User: The target is a winged helix-turn-helix DNA-binding protein of the transcription repressor type from Lasallia pustulata, possibly just one domain of it.

Target: MTTHRNAQALSLLEDSATTGRSYVQDETGTREKLLSLTKSLSAAVELPSEAIQRMGWAEPARSAEVKIAGNLKLFDKLAEKEDVGLTAAELATESKADPILTSCIMRHLVAMNVVGEKGADHYVATPFSTALTEPKYRDGITYAYIPYLISL

Starting minibinder: GKDSEFYEEAERGFLRNIRLLSLMYDYAERRLEDDDDDDDDLREAAQVIKAAMKMMVAGFKAFIKAQEQ

Predicted starting complex, target first:
Amino acid sequence: MTTHRNAQALSLLEDSATTGRSYVQDETGTREKLLSLTKSLSAAVELPSEAIQRMGWAEPARSAEVKIAGNLKLFDKLAEKEDVGLTAAELATESKADPILTSCIMRHLVAMNVVGEKGADHYVATPFSTALTEPKYRDGITYAYIPYLISL
Amino acid sequence: GKDSEFYEEAERGFLRNIRLLSLMYDYAERRLEDDDDDDDDLREAAQVIKAAMKMMVAGFKAFIKAQEQ
């Protein structure tokens, strides 16, 4: 059982590396293939308990965090700084928000791959967080929650 | 046992996440009460936070019930 899972994970890793080399050459279809391989690799190494916690709690929490962070303009502030980034204290000051809450939100958004981290408590934009400054992507999160919002 | 450890880890993850969402919700509600501006975006964020918490609590109750099997 464990040996079979390890062999599967190694095979997926090797395929991902091969596909990644083609991806950097901009070969057609390699981005989608790489995405599929990396999703499969992640599933092969993730424990069932980790998957349940991610699906049941961390991912719904991420959606909520994205909404409040968007309201606080945190993604806009990060996008303006590109690769320089901002600390949680700087983000909280610019947004007139509680610095402890800001740090907690940002740490979890890093863990959920929404924003990047340059160093301890020092955050940088990602392509996804920059996209969230645009209403169409931000509104997409709200649309996904419409059935649950109605039941409130 | 391993089943017990599974449920204990899941409970810790639930509590950590629900506590963070509770803090976020309290912050949003205080802002909405203190500000005299229309902030439809903040009201929407508060509603999404509340919906997420409701989903997580319902899921956790079902998870705990399953542990009793």
């Amino acid at each position: 059982m464990t040996t079979h899972r390890n062999a599967q994970a190694l095979s997926l890793l090797e395929d991902s590396a091969t596909t990644g080399r083609s991806y950097v050459q901009d070969e057609t279809g390699t981005r989608e293939k790489l995405l599929s391989l990396t999703k499969s690799l992640s599933a092969a190494v993730e424990l069932p308990s980790e998957a349940i916690q991610r699906m049941g709690w961390a991912e719904p929490a991420r959606s909520a965090e994205v909404k409040i962070a968007g309201n606080l303009k945190l993604f806009d502030k990060l996008a303006e700084k590109e690769d320089v980034g901002l600390t949680a204290a700087e983000l909280a000051t610019e947004s007139k928000a509680d610095p402890i809450l800001t740090s907690c939100i940002m740490r979890h958004l890093v863990a959920m791959n929404v924003v990047g981290e340059k160093g301890a408590d020092h955050y940088v934009a990602t392509p996804f967080s920059t996209a969230l400054t645009e209403p169409k992507y931000r509104d997409g999160i709200t649309y996904a929650y419409i059935p649950y919002l109605i039941s409130l | 046992g391993k089943d017990s450890e599974f449920y204990e880890e899941a409970e810790r993850g639930f509590l950590r996440n629900i506590r963070l969402l509770s803090l976020m919700y309290d912050y949003a509600e205080r802002r909405l009460e203190d500000d005299d501006d229309d902030d439809d975006d903040l009201r929407e964020a508060a509603q999404v936070i509340k919906a997420a918490m409701k989903m997580m609590v319902a899921g956790f109750k079902a998870f705990i019930k399953a542990q009793e099997q």

Where does the binder sit?

Advisor: Its two helices lie against a mostly helical surface that includes the target's W57, P60, A61, A64, K67, I68 and N71. Every structure and outcome here is computed, with no laboratory measurement behind it.

User: Each round is compared with the reference, the best design so far. Does D39Y compromise binding relative to the starting design?

Advisor: Yes, it is predicted to. The binder's D39, in the loop between its helices, hydrogen-bonds to the target's N71. With tyrosine there is no reliable bound structure, so the cause is uncertain, though a bulky ring may be a poor substitute for a short polar group.

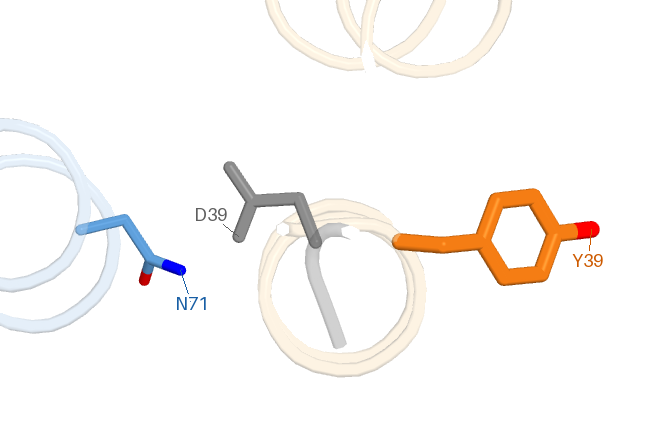
D39Y beside the target's N71, with the old side chain gray, the new one orange and target residues blue. In every panel, a dashed line is a polar contact in that particular model; a bond that most other predictions lack is treated as absent in the text.

User: Does L21W make the binder less sticky?

Advisor: Yes, less sticky in the prediction. L21, on the binder's first helix, rests against the target's A61 and A64. The variant cannot be placed with confidence, perhaps because tryptophan is too large for that close fit.

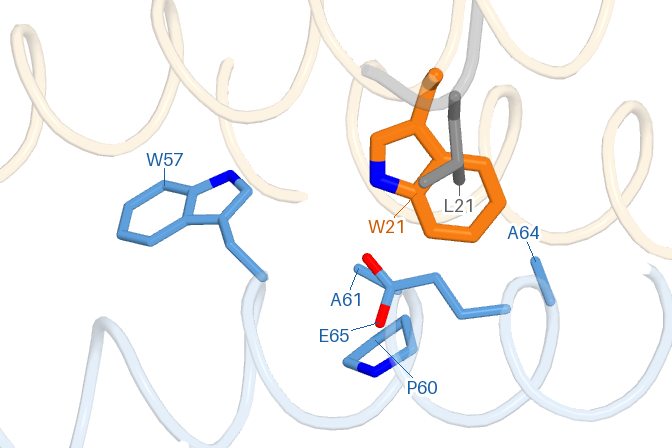
L21W with the target's W57, P60, A61, A64 and E65.

User: If the reference acquires D39E, which way does binding move?

Advisor: Downward, the prediction suggests. Glutamate keeps the charge, yet gives no dependable complex. Since tyrosine also loses here, aspartate's short reach may matter, either for bonding to the target's N71 or for shaping the loop.

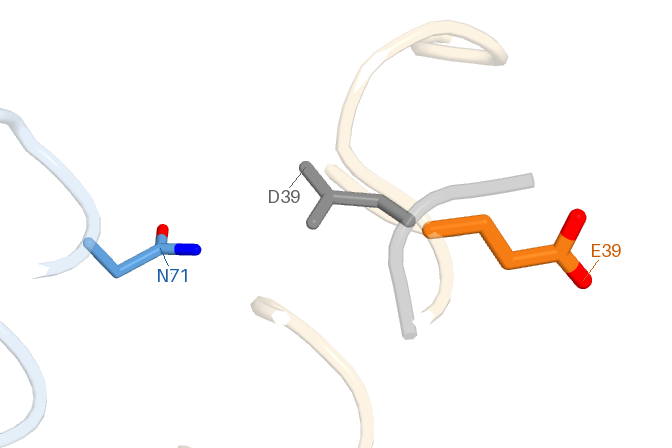
D39E with the target's N71.

User: Does F14I give the target a stronger partner?

Advisor: No, a much weaker one is predicted. F14, on the binder's first helix, lies against the target's W57. Isoleucine leaves the binding arrangement unresolved. It is hydrophobic too, so the ring's broad, flat face may be what counts.

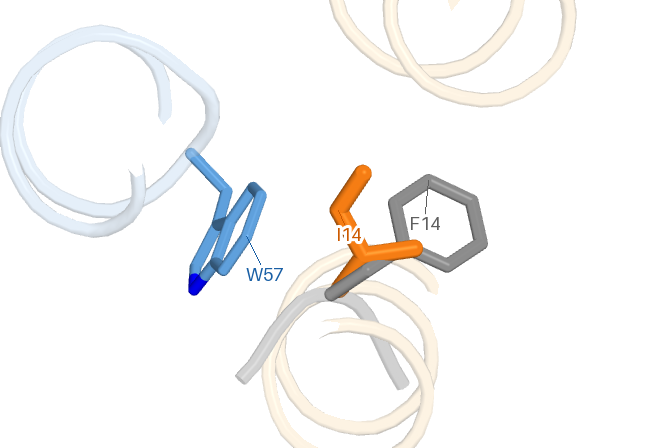
F14I with the target's W57.

User: Does I49V compromise binding?

Advisor: No, it is a predicted improvement and becomes the reference. On the binder's second helix, I49 touches the target's A64, whereas valine touches both A64 and I68. Trimming one methyl group may let the helix settle closer.

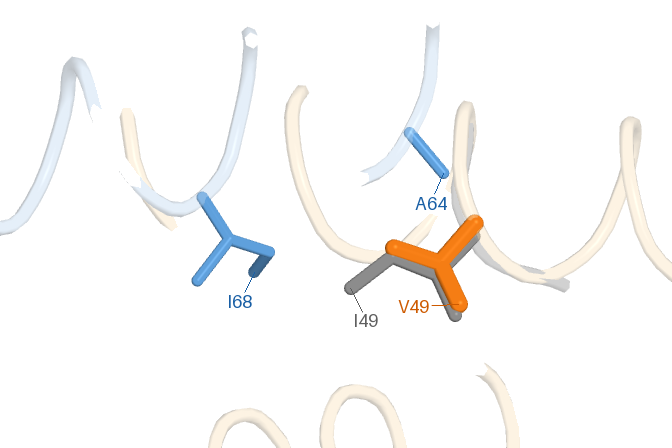
I49V with the target's A64 and I68.

User: Is the binder less sticky with E9K?

Advisor: No, about equally sticky as modelled, so E9 stays. This first-helix residue only grazes the target's S49 and Q53, and lysine grazes just Q53. Charge seems to matter little this far out.

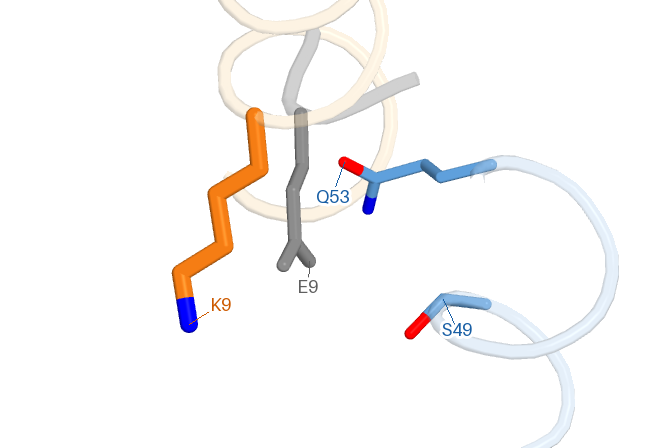
E9K with the target's S49 and Q53.

User: Where would G59N take binding?

Advisor: Sharply upward in the prediction, and the swap is kept. G59, on the binder's second helix, has no consistent contact with the target. Asparagine nestles against the target's G56 and hydrogen-bonds to its backbone. Glycine leaves backbone accessible, which probably suits a short amide. Replacing the binder's own glycine may also steady its helix.

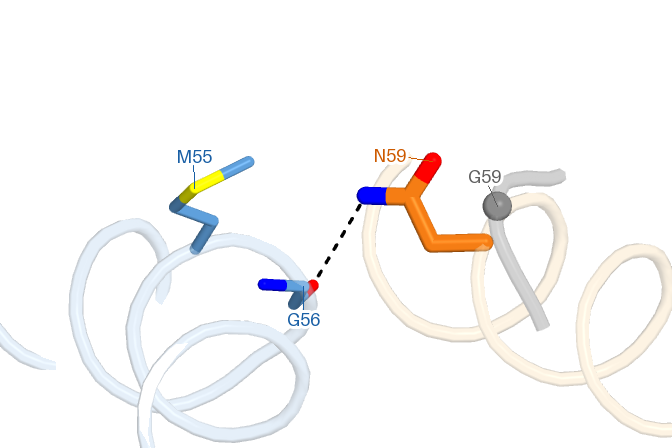
G59N with the target's M55 and G56.

User: Does N17L make a stronger partner?

Advisor: Yes, a stronger one is predicted, and it becomes the reference. N17, on the binder's first helix, touches the target's A61 and hydrogen-bonds to H108. Leucine gives up that bond but contacts W57, A58, A61 and H108. Covering this largely nonpolar patch appears to be worth more.

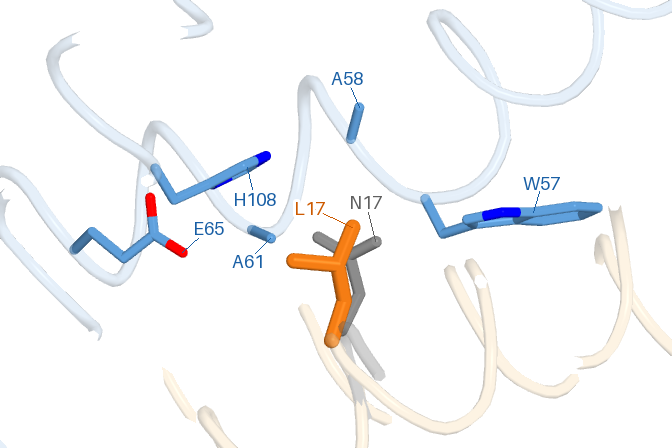
N17L with the target's W57, A58, A61, E65 and H108.

User: Does M56I compromise binding?

Advisor: Yes, predicted binding falls. M56, on the binder's second helix, spans the target's W57, P60 and A61. Isoleucine no longer reaches A61, and the binder's L21 also loses touch with the target's A64. A long, flexible chain seems to fit better than a shorter, branched one.

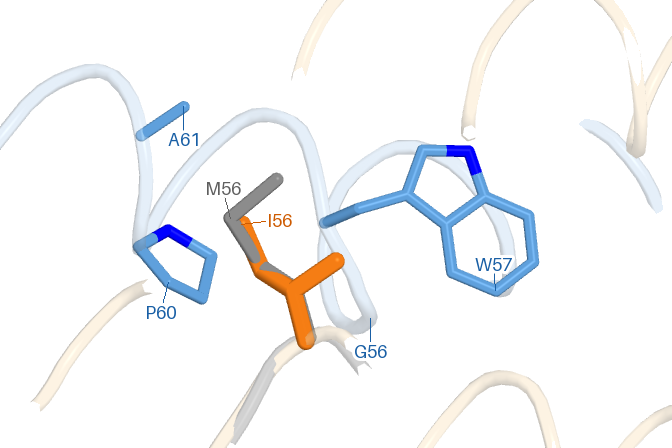
M56I with the target's G56, W57, P60 and A61.

User: Does G13S make it less sticky?

Advisor: No, predicted stickiness is about level, so G13 stays. On the binder's first helix, glycine just brushes the target's W57, while serine hydrogen-bonds to Q53 and W57. The contacts don't explain why those bonds bring no gain.

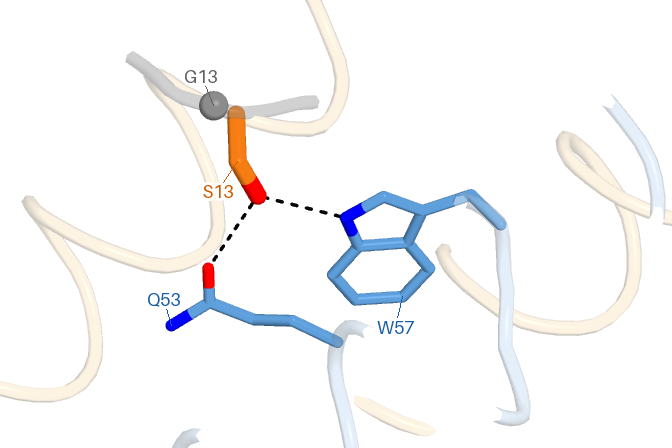
G13S with the target's Q53 and W57.

User: If the reference takes on L20T, which way does binding go?

Advisor: Probably nowhere, as modelled, and the reference stands. L20, on the binder's first helix, contacts the target's E65, C104 and I105. The smaller threonine keeps only C104, while the binder's A51 picks up the target's Y145. Either that compensates or leucine's extra reach adds little.

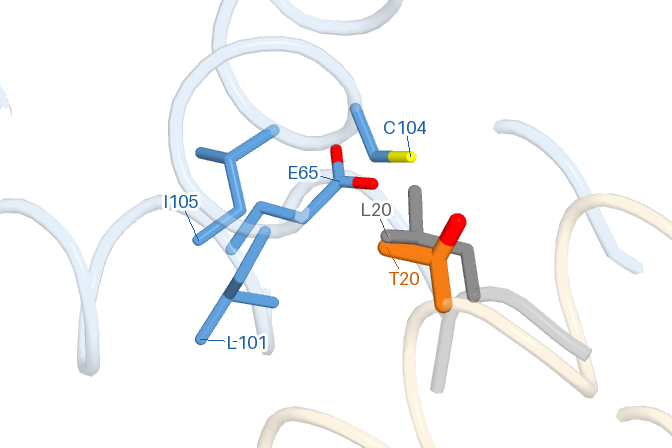
L20T with the target's E65, L101, C104 and I105.

User: Does F6H give the target a stronger partner?

Advisor: No, a roughly equivalent one is predicted, so F6 stays. Near the start of the binder's first helix, it leans on the target's S49, while histidine only skims L47 and S49. This edge contact seems to carry little weight.

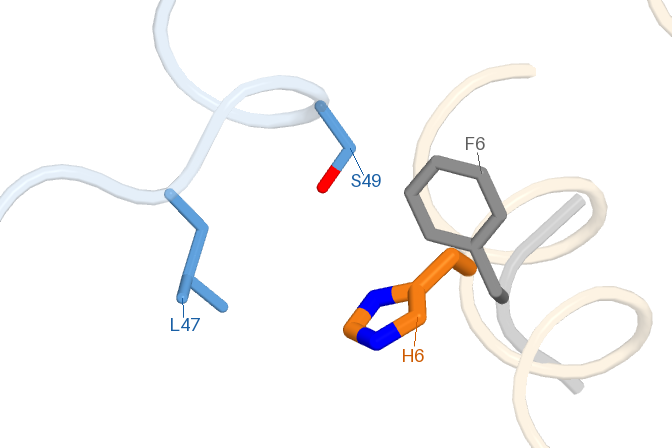
F6H with the target's L47 and S49.

User: Does V49Y compromise binding?

Advisor: Yes, severely in the prediction. The binder's V49 fits against the target's A64 and I68, and tyrosine yields no trustworthy complex. With valine ahead of isoleucine and tyrosine far behind valine, space here looks tight.

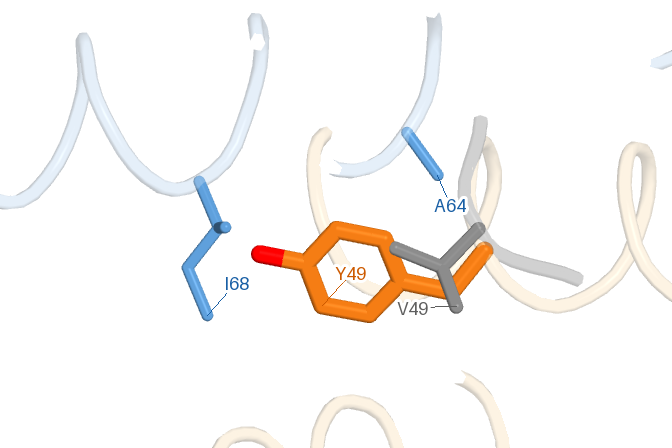
V49Y with the target's A64 and I68.

User: Is the Q47A variant less sticky?

Advisor: No, it is predicted to be about as sticky, and Q47 stays. On the binder's second helix, glutamine hardly meets the target's L149, and alanine makes no lasting contact. There is apparently little to lose.

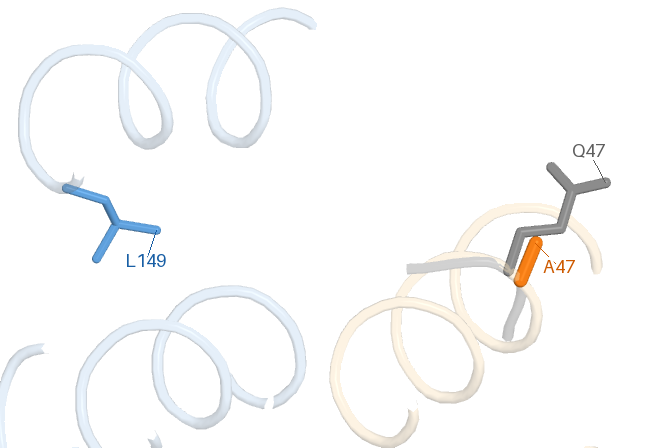
Q47A with the target's L149.

User: Which way would A51L move binding?

Advisor: It is expected to stay about flat, so the swap is not kept. A51, on the binder's second helix, touches the target's L149. Leucine meets Y145 and Y148 instead, but the binder's M55 loses Y148. The gain and loss may cancel.

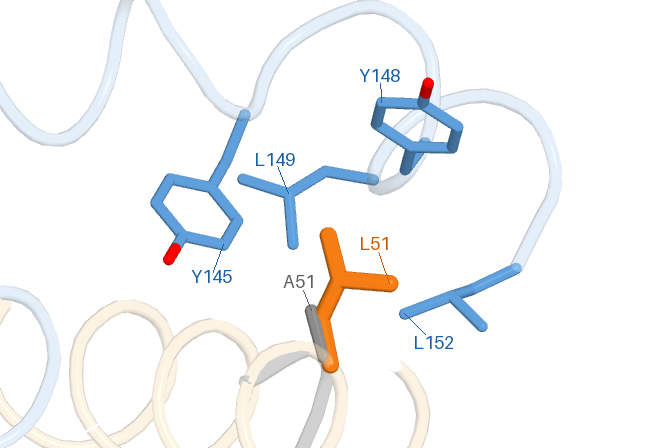
A51L with the target's Y145, Y148, L149 and L152.

User: On the current reference, does L21W make a stronger partner?

Advisor: No, a far weaker one is predicted. The binder's L21 still sits against the target's A61 and A64, and tryptophan again leaves the placement uncertain. Losing in both backgrounds supports the idea that the ring lacks room.

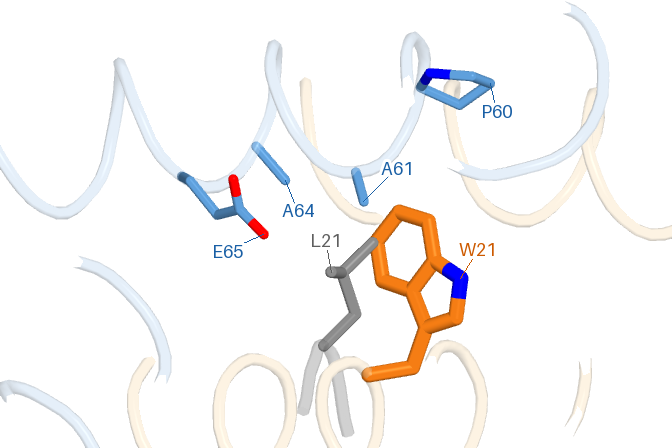
L21W with the target's P60, A61, A64 and E65.

User: Which design comes out best?

Advisor: The one carrying N17L/I49V/G59N. It is predicted to bind far better than the start, with a confidently modelled interface.

Final design: GKDSEFYEEAERGFLRLIRLLSLMYDYAERRLEDDDDDDDDLREAAQVVKAAMKMMVANFKAFIKAQEQ

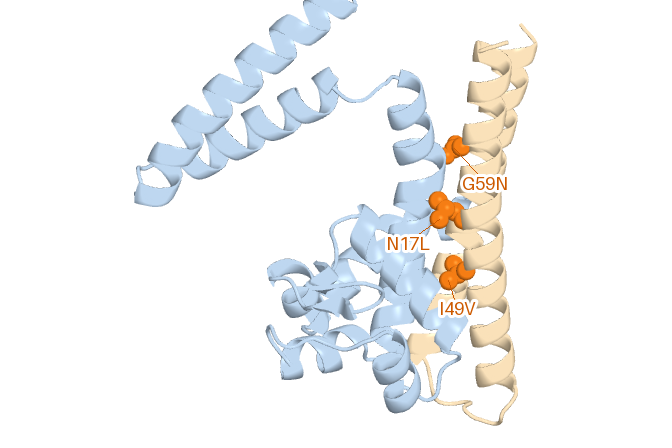
The whole final complex, with the target pale blue, the binder pale orange and side chains that differ from the start as orange spheres.

User: What does this target want from a binder?

Advisor: The predictions favor a closely fitted hydrophobic core over the target's W57, P60, A61, A64 and I68. On the binder, that means an aromatic ring at 14, leucines at 17 and 21, a compact valine at 49 and a flexible methionine at 56.

At the margins, they favor asparagine at binder position 59, bonding to the target's G56 backbone, and aspartate at loop position 39, although its bond to N71 is not evident in the final model. There, the binder's R31 and D41 bond to N71, E44 forms a salt bridge with the target's K67, and M24 covers I68 and I105, but no swap tests these.

The predictions argue against bulky rings at binder positions 21, 39 and 49, glutamate at 39, and isoleucine at 14 or 56. The swaps tried at 6, 9, 13, 20, 47 and 51 make little computed difference, so extra contacts alone do not promise a gain.